Q: The target is a bacterial VRR-NUC domain-containing protein, and the binder is a nanobody. How does the starting design sit?

Target: MSNGVVEGFNPAKKPKKREFKIEDYLKEQVEKIGGKCYKFVSPGYDGMPDRIVVFSGCVIFVETKRPGKKPRALQKIRLEELQMQGVITAVVSTKKEADFIVDFLSTRYWRT

Starting nanobody: EVQLVESGGGLVQAGGSLRLSCVASGITISDKMMAWYRQPPGNERDWVATIGETLALYADSVKGRFTVSRDNAKNTLYLQMNSLEPEDTATYYCWDRKNNIWGQGTLVTVSS

Co-folded model of the target and the binder:
């Protein structure tokens, strides 16, 4: 087992300031409680939600948006289609909204 | 100290509407995570809806028919129930997750 050696590090370079992204925040917080937050891709259907969140038997399709942005028309149609099949969906654009999703999961509201 | 009191239940014909209220005292419920549950006669308590600051999630059985909302000035949580079905017959409870406080319940009976 080799010990870690920091090679090629240039101390003259400053770390980049991390830009807050709600999608990354949601993923991190879901993982902290033991859930999964997968990128959702559906090649045959445009406008599907960005993420599928899974925890303890609950599945939520989440469309993430920057604050002040709303889902586009096609994205709204996809969310409605999923809802009609009984799937929980959400549009998340703020840290508080992401925290709501995580709290909903961690307390297991969909169970009694 | 902390108390939740539901009201607005009663007898209603199938297809009708009712609005339930949950008045909170001893706490401020604005922007808190709050929930509605229901217990059908002889059955376990089922989740109905959960509301946060800007988001709400609904059980599949009530999606599109029920709406949870909040009036911060009155410190009151509401459940608007439309297109009621006999299967909606239950005692309805509000829940303050943070303090793990339940109200006493309000009975809704939906007749065919």
């Amino acid at each position: 087992m080799s010990n870690g050696v920091v090679e090629g590090f240039n101390p003259a370079k400053k770390p980049k300031k991390r830009e807050f992204k709600i999608e990354d925040y949601l993923k991190e917080q879901v993982e902290k409680i033991g859930g999964k937050c997968y990128k959702f891709v559906s090649p045959g259907y445009d406008g599907m939600p960005d993420r599928i969140v899974v925890f303890s038997g609950c599945v939520i399709f989440v469309e993430t948006k920057r604050p002040g942005k709303k889902p586009r028309a096609l994205q709204k149609i996809r969310l409605e289609e999923l809802q009609m099949q009984g799937v929980i969906t959400a549009v998340v654009s703020t840290k508080k909204e992401a925290d709501f999703i995580v709290d909903f999961l961690s307390t297991r509201y969909w169970r009694t | 100290e902390v108390q939740l009191v539901e009201s607005g239940g009663g007898l209603v014909q199938a297809g009708g509407s009712l609005r339930l209220s949950c008045v909170a005292s001893g706490i401020t419920i604005s922007d808190k995570m709050m929930a509605w549950y229901r217990q059908p006669p002889g059955n376990e308590r089922d989740w109905v809806a959960t509301i946060g600051e800007t988001l709400a999630l609904y059980a599949d059985s009530v999606k599109g028919r029920f709406t949870v909302s909040r009036d911060n000035a009155k410190n009151t949580l509401y459940l608007q129930m439309n297109s009621l079905e006999p299967e909606d017959t239950a005692t309805y409870y509000c829940w303050d997750r943070k303090n793990n406080i339940w109200g006493q319940g309000t009975l809704v009976t939906v007749s065919s």

A: All structures and binding outcomes here are computed predictions, not measurements. Numbering runs sequentially along each chain, without an antibody scheme. The nanobody covers the target's C-terminal helix and tail. Its CDR2 residues T50, L55 and L57 lie against target F100, while E53 forms a salt bridge with target K96. Binder M33, A35, Y37, W47, W95 and R97 gather around target Y109.

Q: In CDR2, T54 hydrogen-bonds to target E97, and L57 rests on target I88, F100 and F104. What do T54S and L57H do together?

A: Predicted binding is sharply reduced, and no reliable pose emerges. Polar histidine may suit that hydrophobic patch poorly, but the two effects cannot be separated.

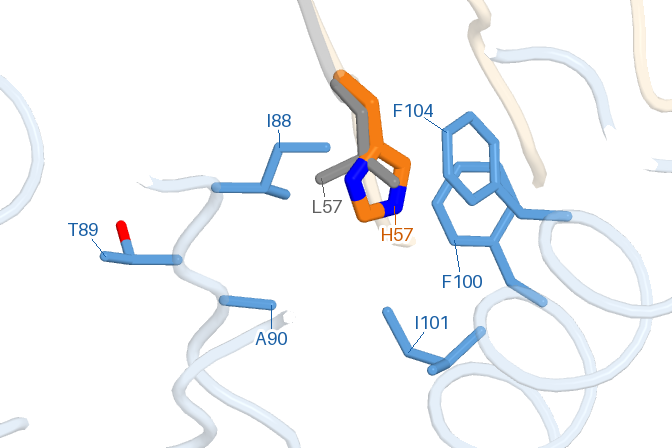
L57H overlaid on the earlier pose near target I88, F100 and F104, with the old side chain gray, the new one orange and target residues blue. The close-ups each come from a single predicted structure, whose polar contacts are dashed; the text counts only contacts that most of the models share.

Q: Binder G52 only grazes target F100. What about G52R?

A: It comes out far behind in the prediction. Arginine reaches target F100 and forms a salt bridge with D103, but binder T54 loses its hydrogen bond and L57 leaves target I88. The side chain may push CDR2 out of place.

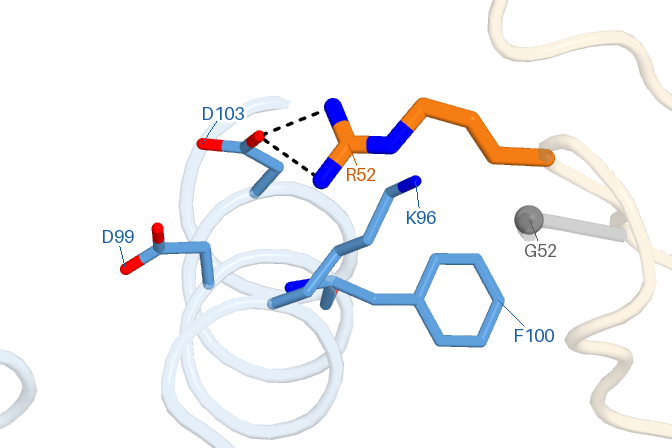
G52R with target K96, F100 and D103.

Q: Binder L55 lies against target E97 and F100. How does L55F fare?

A: Predicted binding is greatly reduced, with no dependable pose. The rigid ring may be harder to accommodate than leucine.

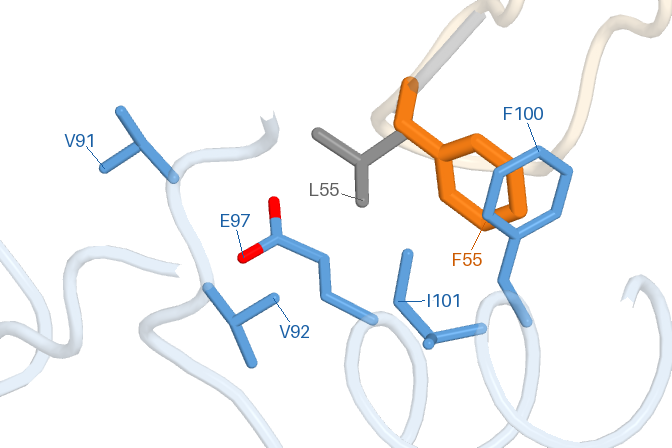
L55F overlaid on the earlier pose, near target E97, F100 and I101.

Q: In CDR3, W95 leans on target Y109. What happens with W95M?

A: Predicted binding is improved, and this becomes the working design. Methionine makes no consistent target contact, but binder M33 and R97 gain backbone hydrogen bonds to Y109, and R97 also bonds to the backbone of target T107. Removing the bulky ring probably lets the tail settle against its neighbors.

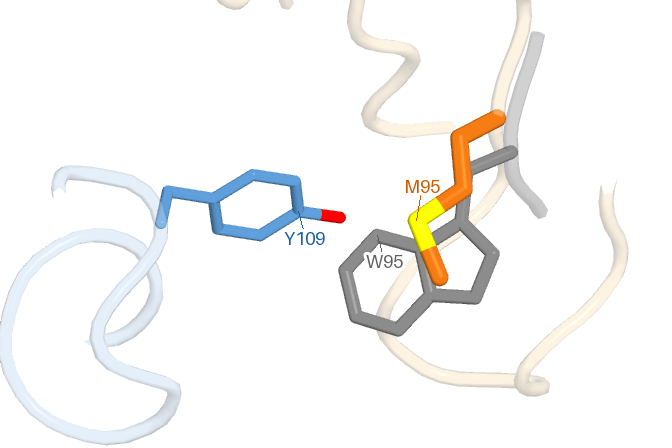
W95M beside target Y109.

Q: Y58 in CDR2 just brushes target I88. And Y58W?

A: The variant falls far behind in the prediction. Tryptophan hardly reaches I88 either, while binder A35 and W47 lose contact with target Y109 and M33 loses its hydrogen bond there. The local contacts do not explain this distant effect.

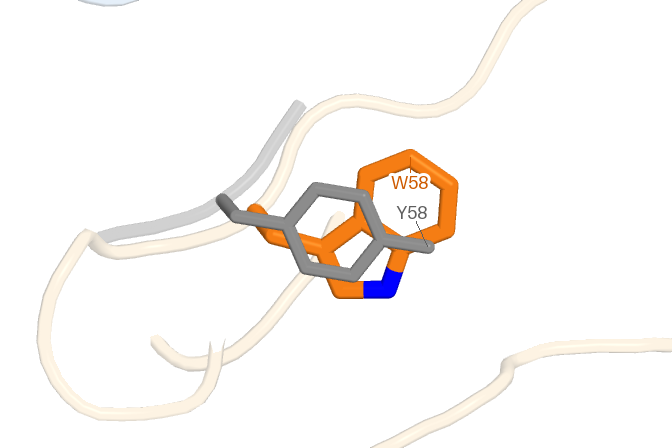
Y58W, with no target residue close enough to draw.

Q: In the working design, L55 touches target E97, F100 and I101. What does L55G do?

A: Predicted binding is reduced. Glycine only skims F100, and although neighboring residues pick up other contacts, binder T54 loses its hydrogen bond. Leucine probably both covers the helix and steadies the loop.

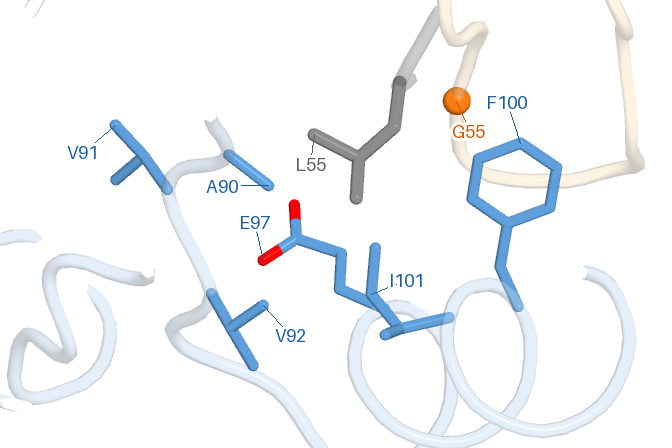
L55G near target E97, F100 and I101.

Q: Binder R97 hydrogen-bonds to the target's tail at T107, Y109 and T112. What if R97K accompanies L55F, which replaces that same leucine?

A: The pair comes out behind in the prediction. Phenylalanine keeps leucine's contacts and adds target A90, but binder T54's hydrogen bond disappears. Lysine touches target T107 and Y109, yet bonds only to the backbone of R111. Either mutation could be responsible.

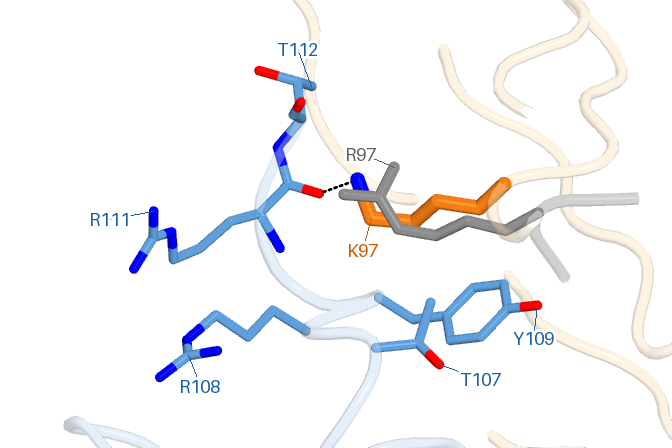
R97K along target residues T107, Y109, R111 and T112.

Q: How about G52L with R97N, changing the glycine beside target F100 and the arginine holding the tail?

A: Predicted binding is heavily reduced, and the pose is uncertain. Leucine may crowd CDR2, and asparagine may be too short for the tail, though neither is isolated here.

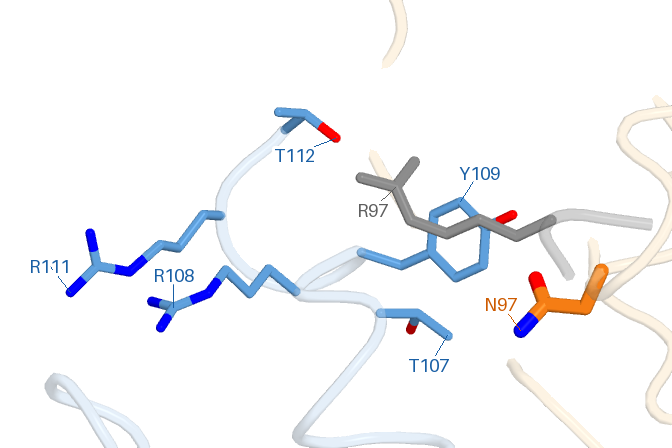
R97N with target T107, Y109 and T112.

Q: What does L57V do to the binder's hold on target I88, F100 and F104?

A: It ends up behind in the prediction. Valine touches the same residues, but binder L55 leaves target I101, and M33 and Y37 each lose a hydrogen bond to the tail. A shorter side chain may fill the patch less well and shift the binder.

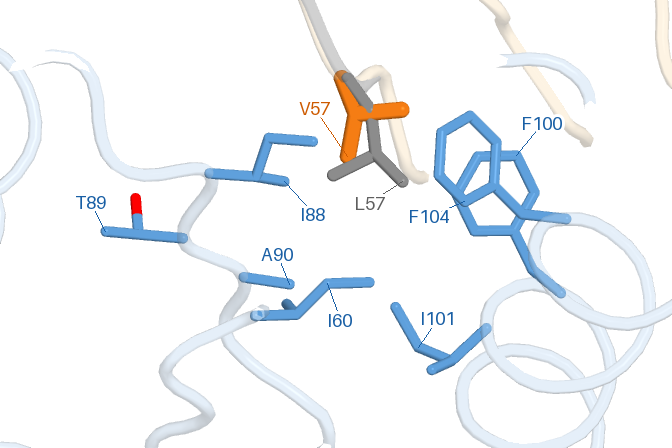
L57V facing target I88, F100 and F104.

Q: M33 in CDR1 spans target F100, D103, F104 and Y109, and binder T54 bonds to target E97. What comes of M33F with T54D?

A: Predicted binding is much reduced. Phenylalanine retains only F100 and D103, and aspartate scarcely meets E97. Poor ring fit and repulsion between acids are both plausible.

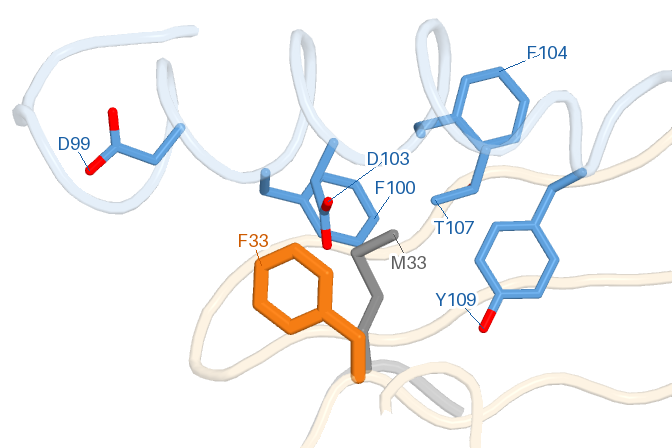
M33F with target F100, D103, F104 and Y109.

Q: What about G52S, a small addition where the binder grazes target F100?

A: This lands far behind in the prediction, although serine now rests on F100. The contacts show no clear cause. Since every replacement here fares badly, the loop may need glycine's small size or backbone freedom.

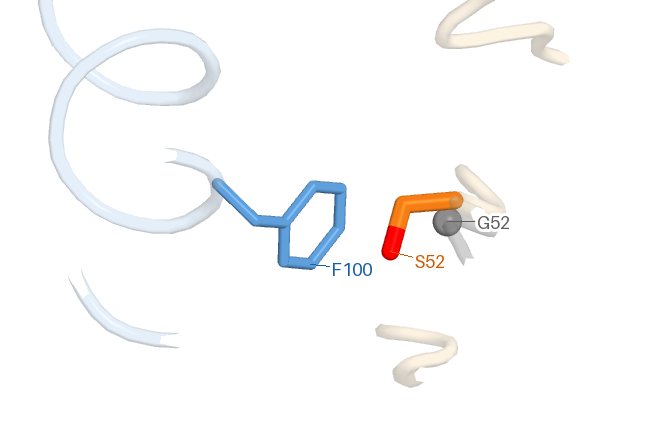
G52S beside target F100.

Q: And T54D alone, replacing the threonine bonded to target E97?

A: Predicted binding is strongly reduced. The hydrogen bond is gone and aspartate hardly touches E97, consistent with like charges repelling. This mutation could account for the earlier paired loss without M33F.

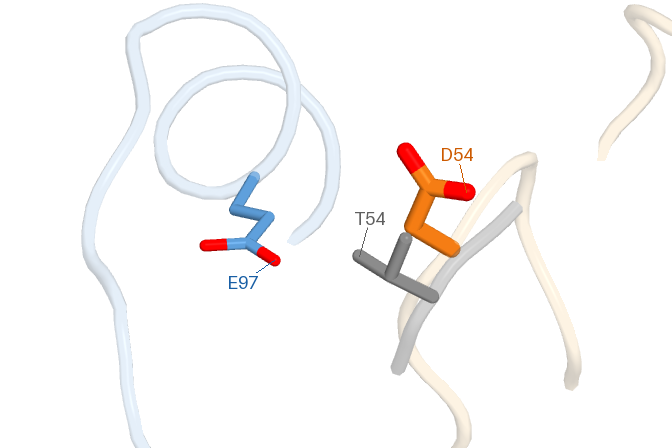
T54D near target E97.

Q: Binder A35 sits against target Y109, while M33 bridges that tyrosine and the helix. How do M33I and A35H fare together?

A: They come out far behind in the prediction. Histidine still touches Y109, but isoleucine loses target F104, and binder residues 33, 37 and 97 each lose a hydrogen bond to the tail. Branching at 33 or bulk at 35 may displace it.

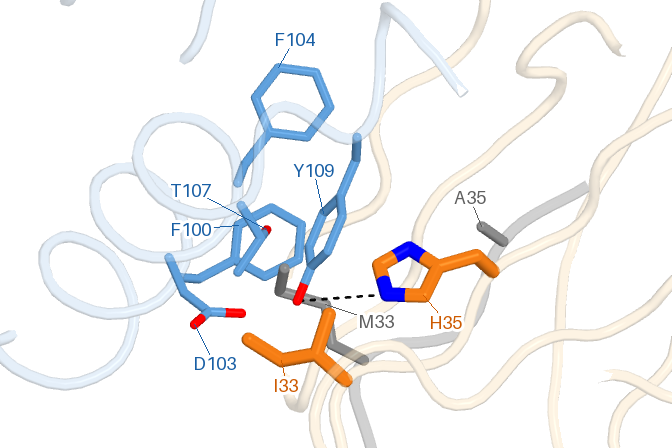
M33I and A35H with target F100, F104 and Y109.

Q: Suppose T54R replaces the threonine bonded to target E97, and L57F the leucine on target I88, F100 and F104?

A: Predicted binding is improved, and both mutations join W95M in the working design. Arginine forms a salt bridge with E97. Phenylalanine keeps leucine's contacts and extends to target I60, A90 and I101. Opposite charges and fuller hydrophobic packing probably outweigh the tail hydrogen bonds lost by binder M33 and Y37, though the credit cannot be divided.

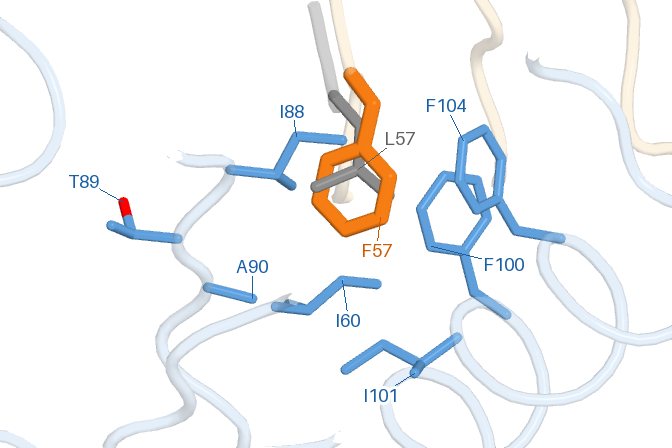
L57F among target I60, I88, A90, F100, I101 and F104.

Q: Binder F57 now fills that patch, and R97 bonds to the backbone of target T107, R108 and R111. What about F57L with R97K?

A: The variant comes out behind in the prediction. Leucine loses target I60 and A90, while lysine touches T107 and Y109 without arginine's hydrogen bonds. Both losses may contribute.

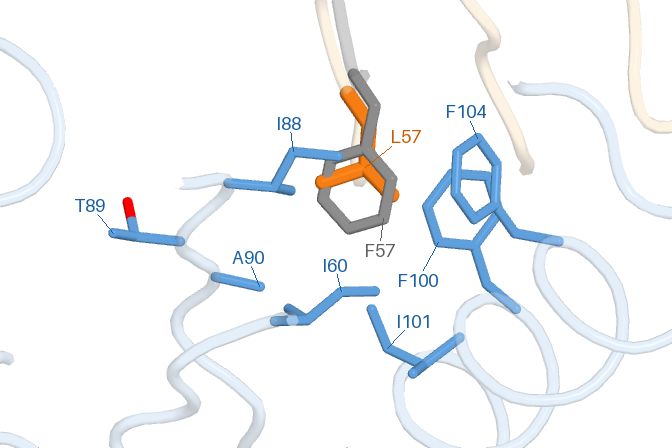
F57L with target I60, I88, A90 and F100.

Q: And F57V alone, replacing the ring that reaches from target I60 to F104?

A: Predicted binding is greatly reduced. Valine keeps only target I88, F100 and F104. This isolates position 57 and suggests the patch needs a large hydrophobic side chain.

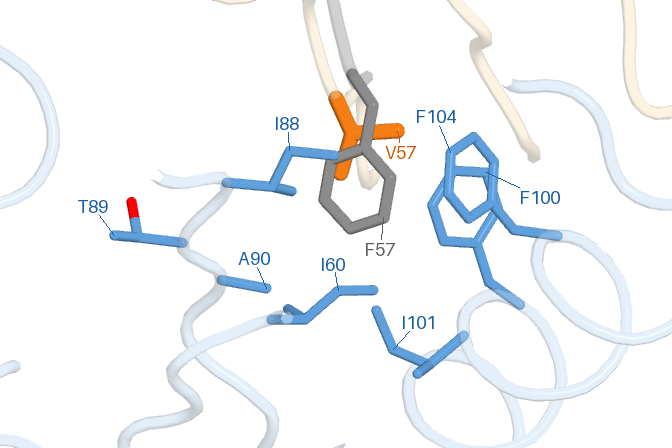
F57V with target I60, I88, F100 and F104.

Q: What does M33L with A35H do, where both original binder residues touch target Y109 and methionine also meets the helix?

A: It falls far behind in the prediction, with no trustworthy pose. Both variants containing A35H fare badly, suggesting crowding near Y109, but both also replace M33.

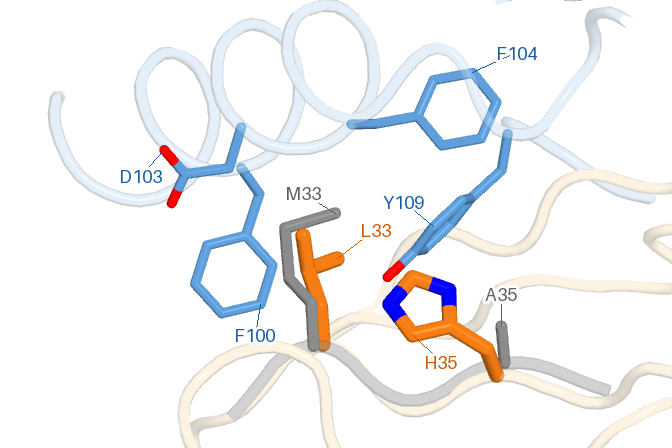
M33L and A35H near target F100, F104 and Y109.

Q: Which design is best overall?

A: The one carrying T54R, L57F and W95M, which comes out far ahead of the start in the prediction and has a confidently modelled interface.

Final nanobody: EVQLVESGGGLVQAGGSLRLSCVASGITISDKMMAWYRQPPGNERDWVATIGERLAFYADSVKGRFTVSRDNAKNTLYLQMNSLEPEDTATYYCMDRKNNIWGQGTLVTVSS

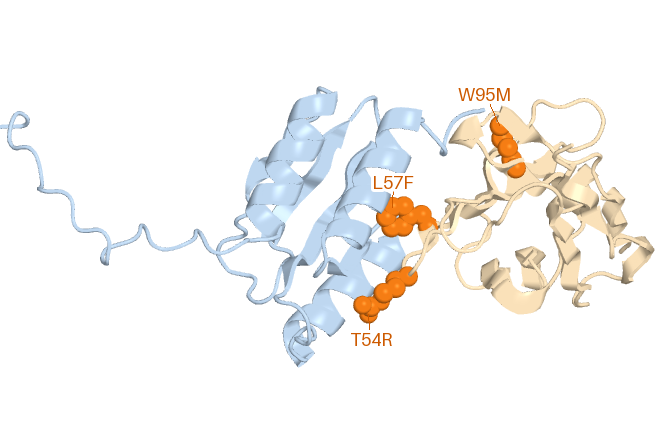
The whole final complex, with the target pale blue, the binder pale orange and side chains that differ from the start as orange spheres.

Q: What does this target want from a binder?

A: The predictions favor hydrophobic cover around target F100 and F104: a large nonpolar residue such as phenylalanine at binder position 57, leucine at 55 and flexible methionine at 33, supported by W47 and T50. Complementary charges line the edge, with binder E53, R54 and K98 facing target K96, E97 and D103, respectively.

Around target Y109, they favor room for the tail, with methionine over tryptophan at binder 95, and Y37 and R97 bonding to the tail's backbone. Keeping binder A35 and R97 looks prudent, although each changes only alongside another mutation. The predictions argue against replacing binder G52, an acid at 54, glycine or phenylalanine at 55, valine at 57 and tryptophan at 58.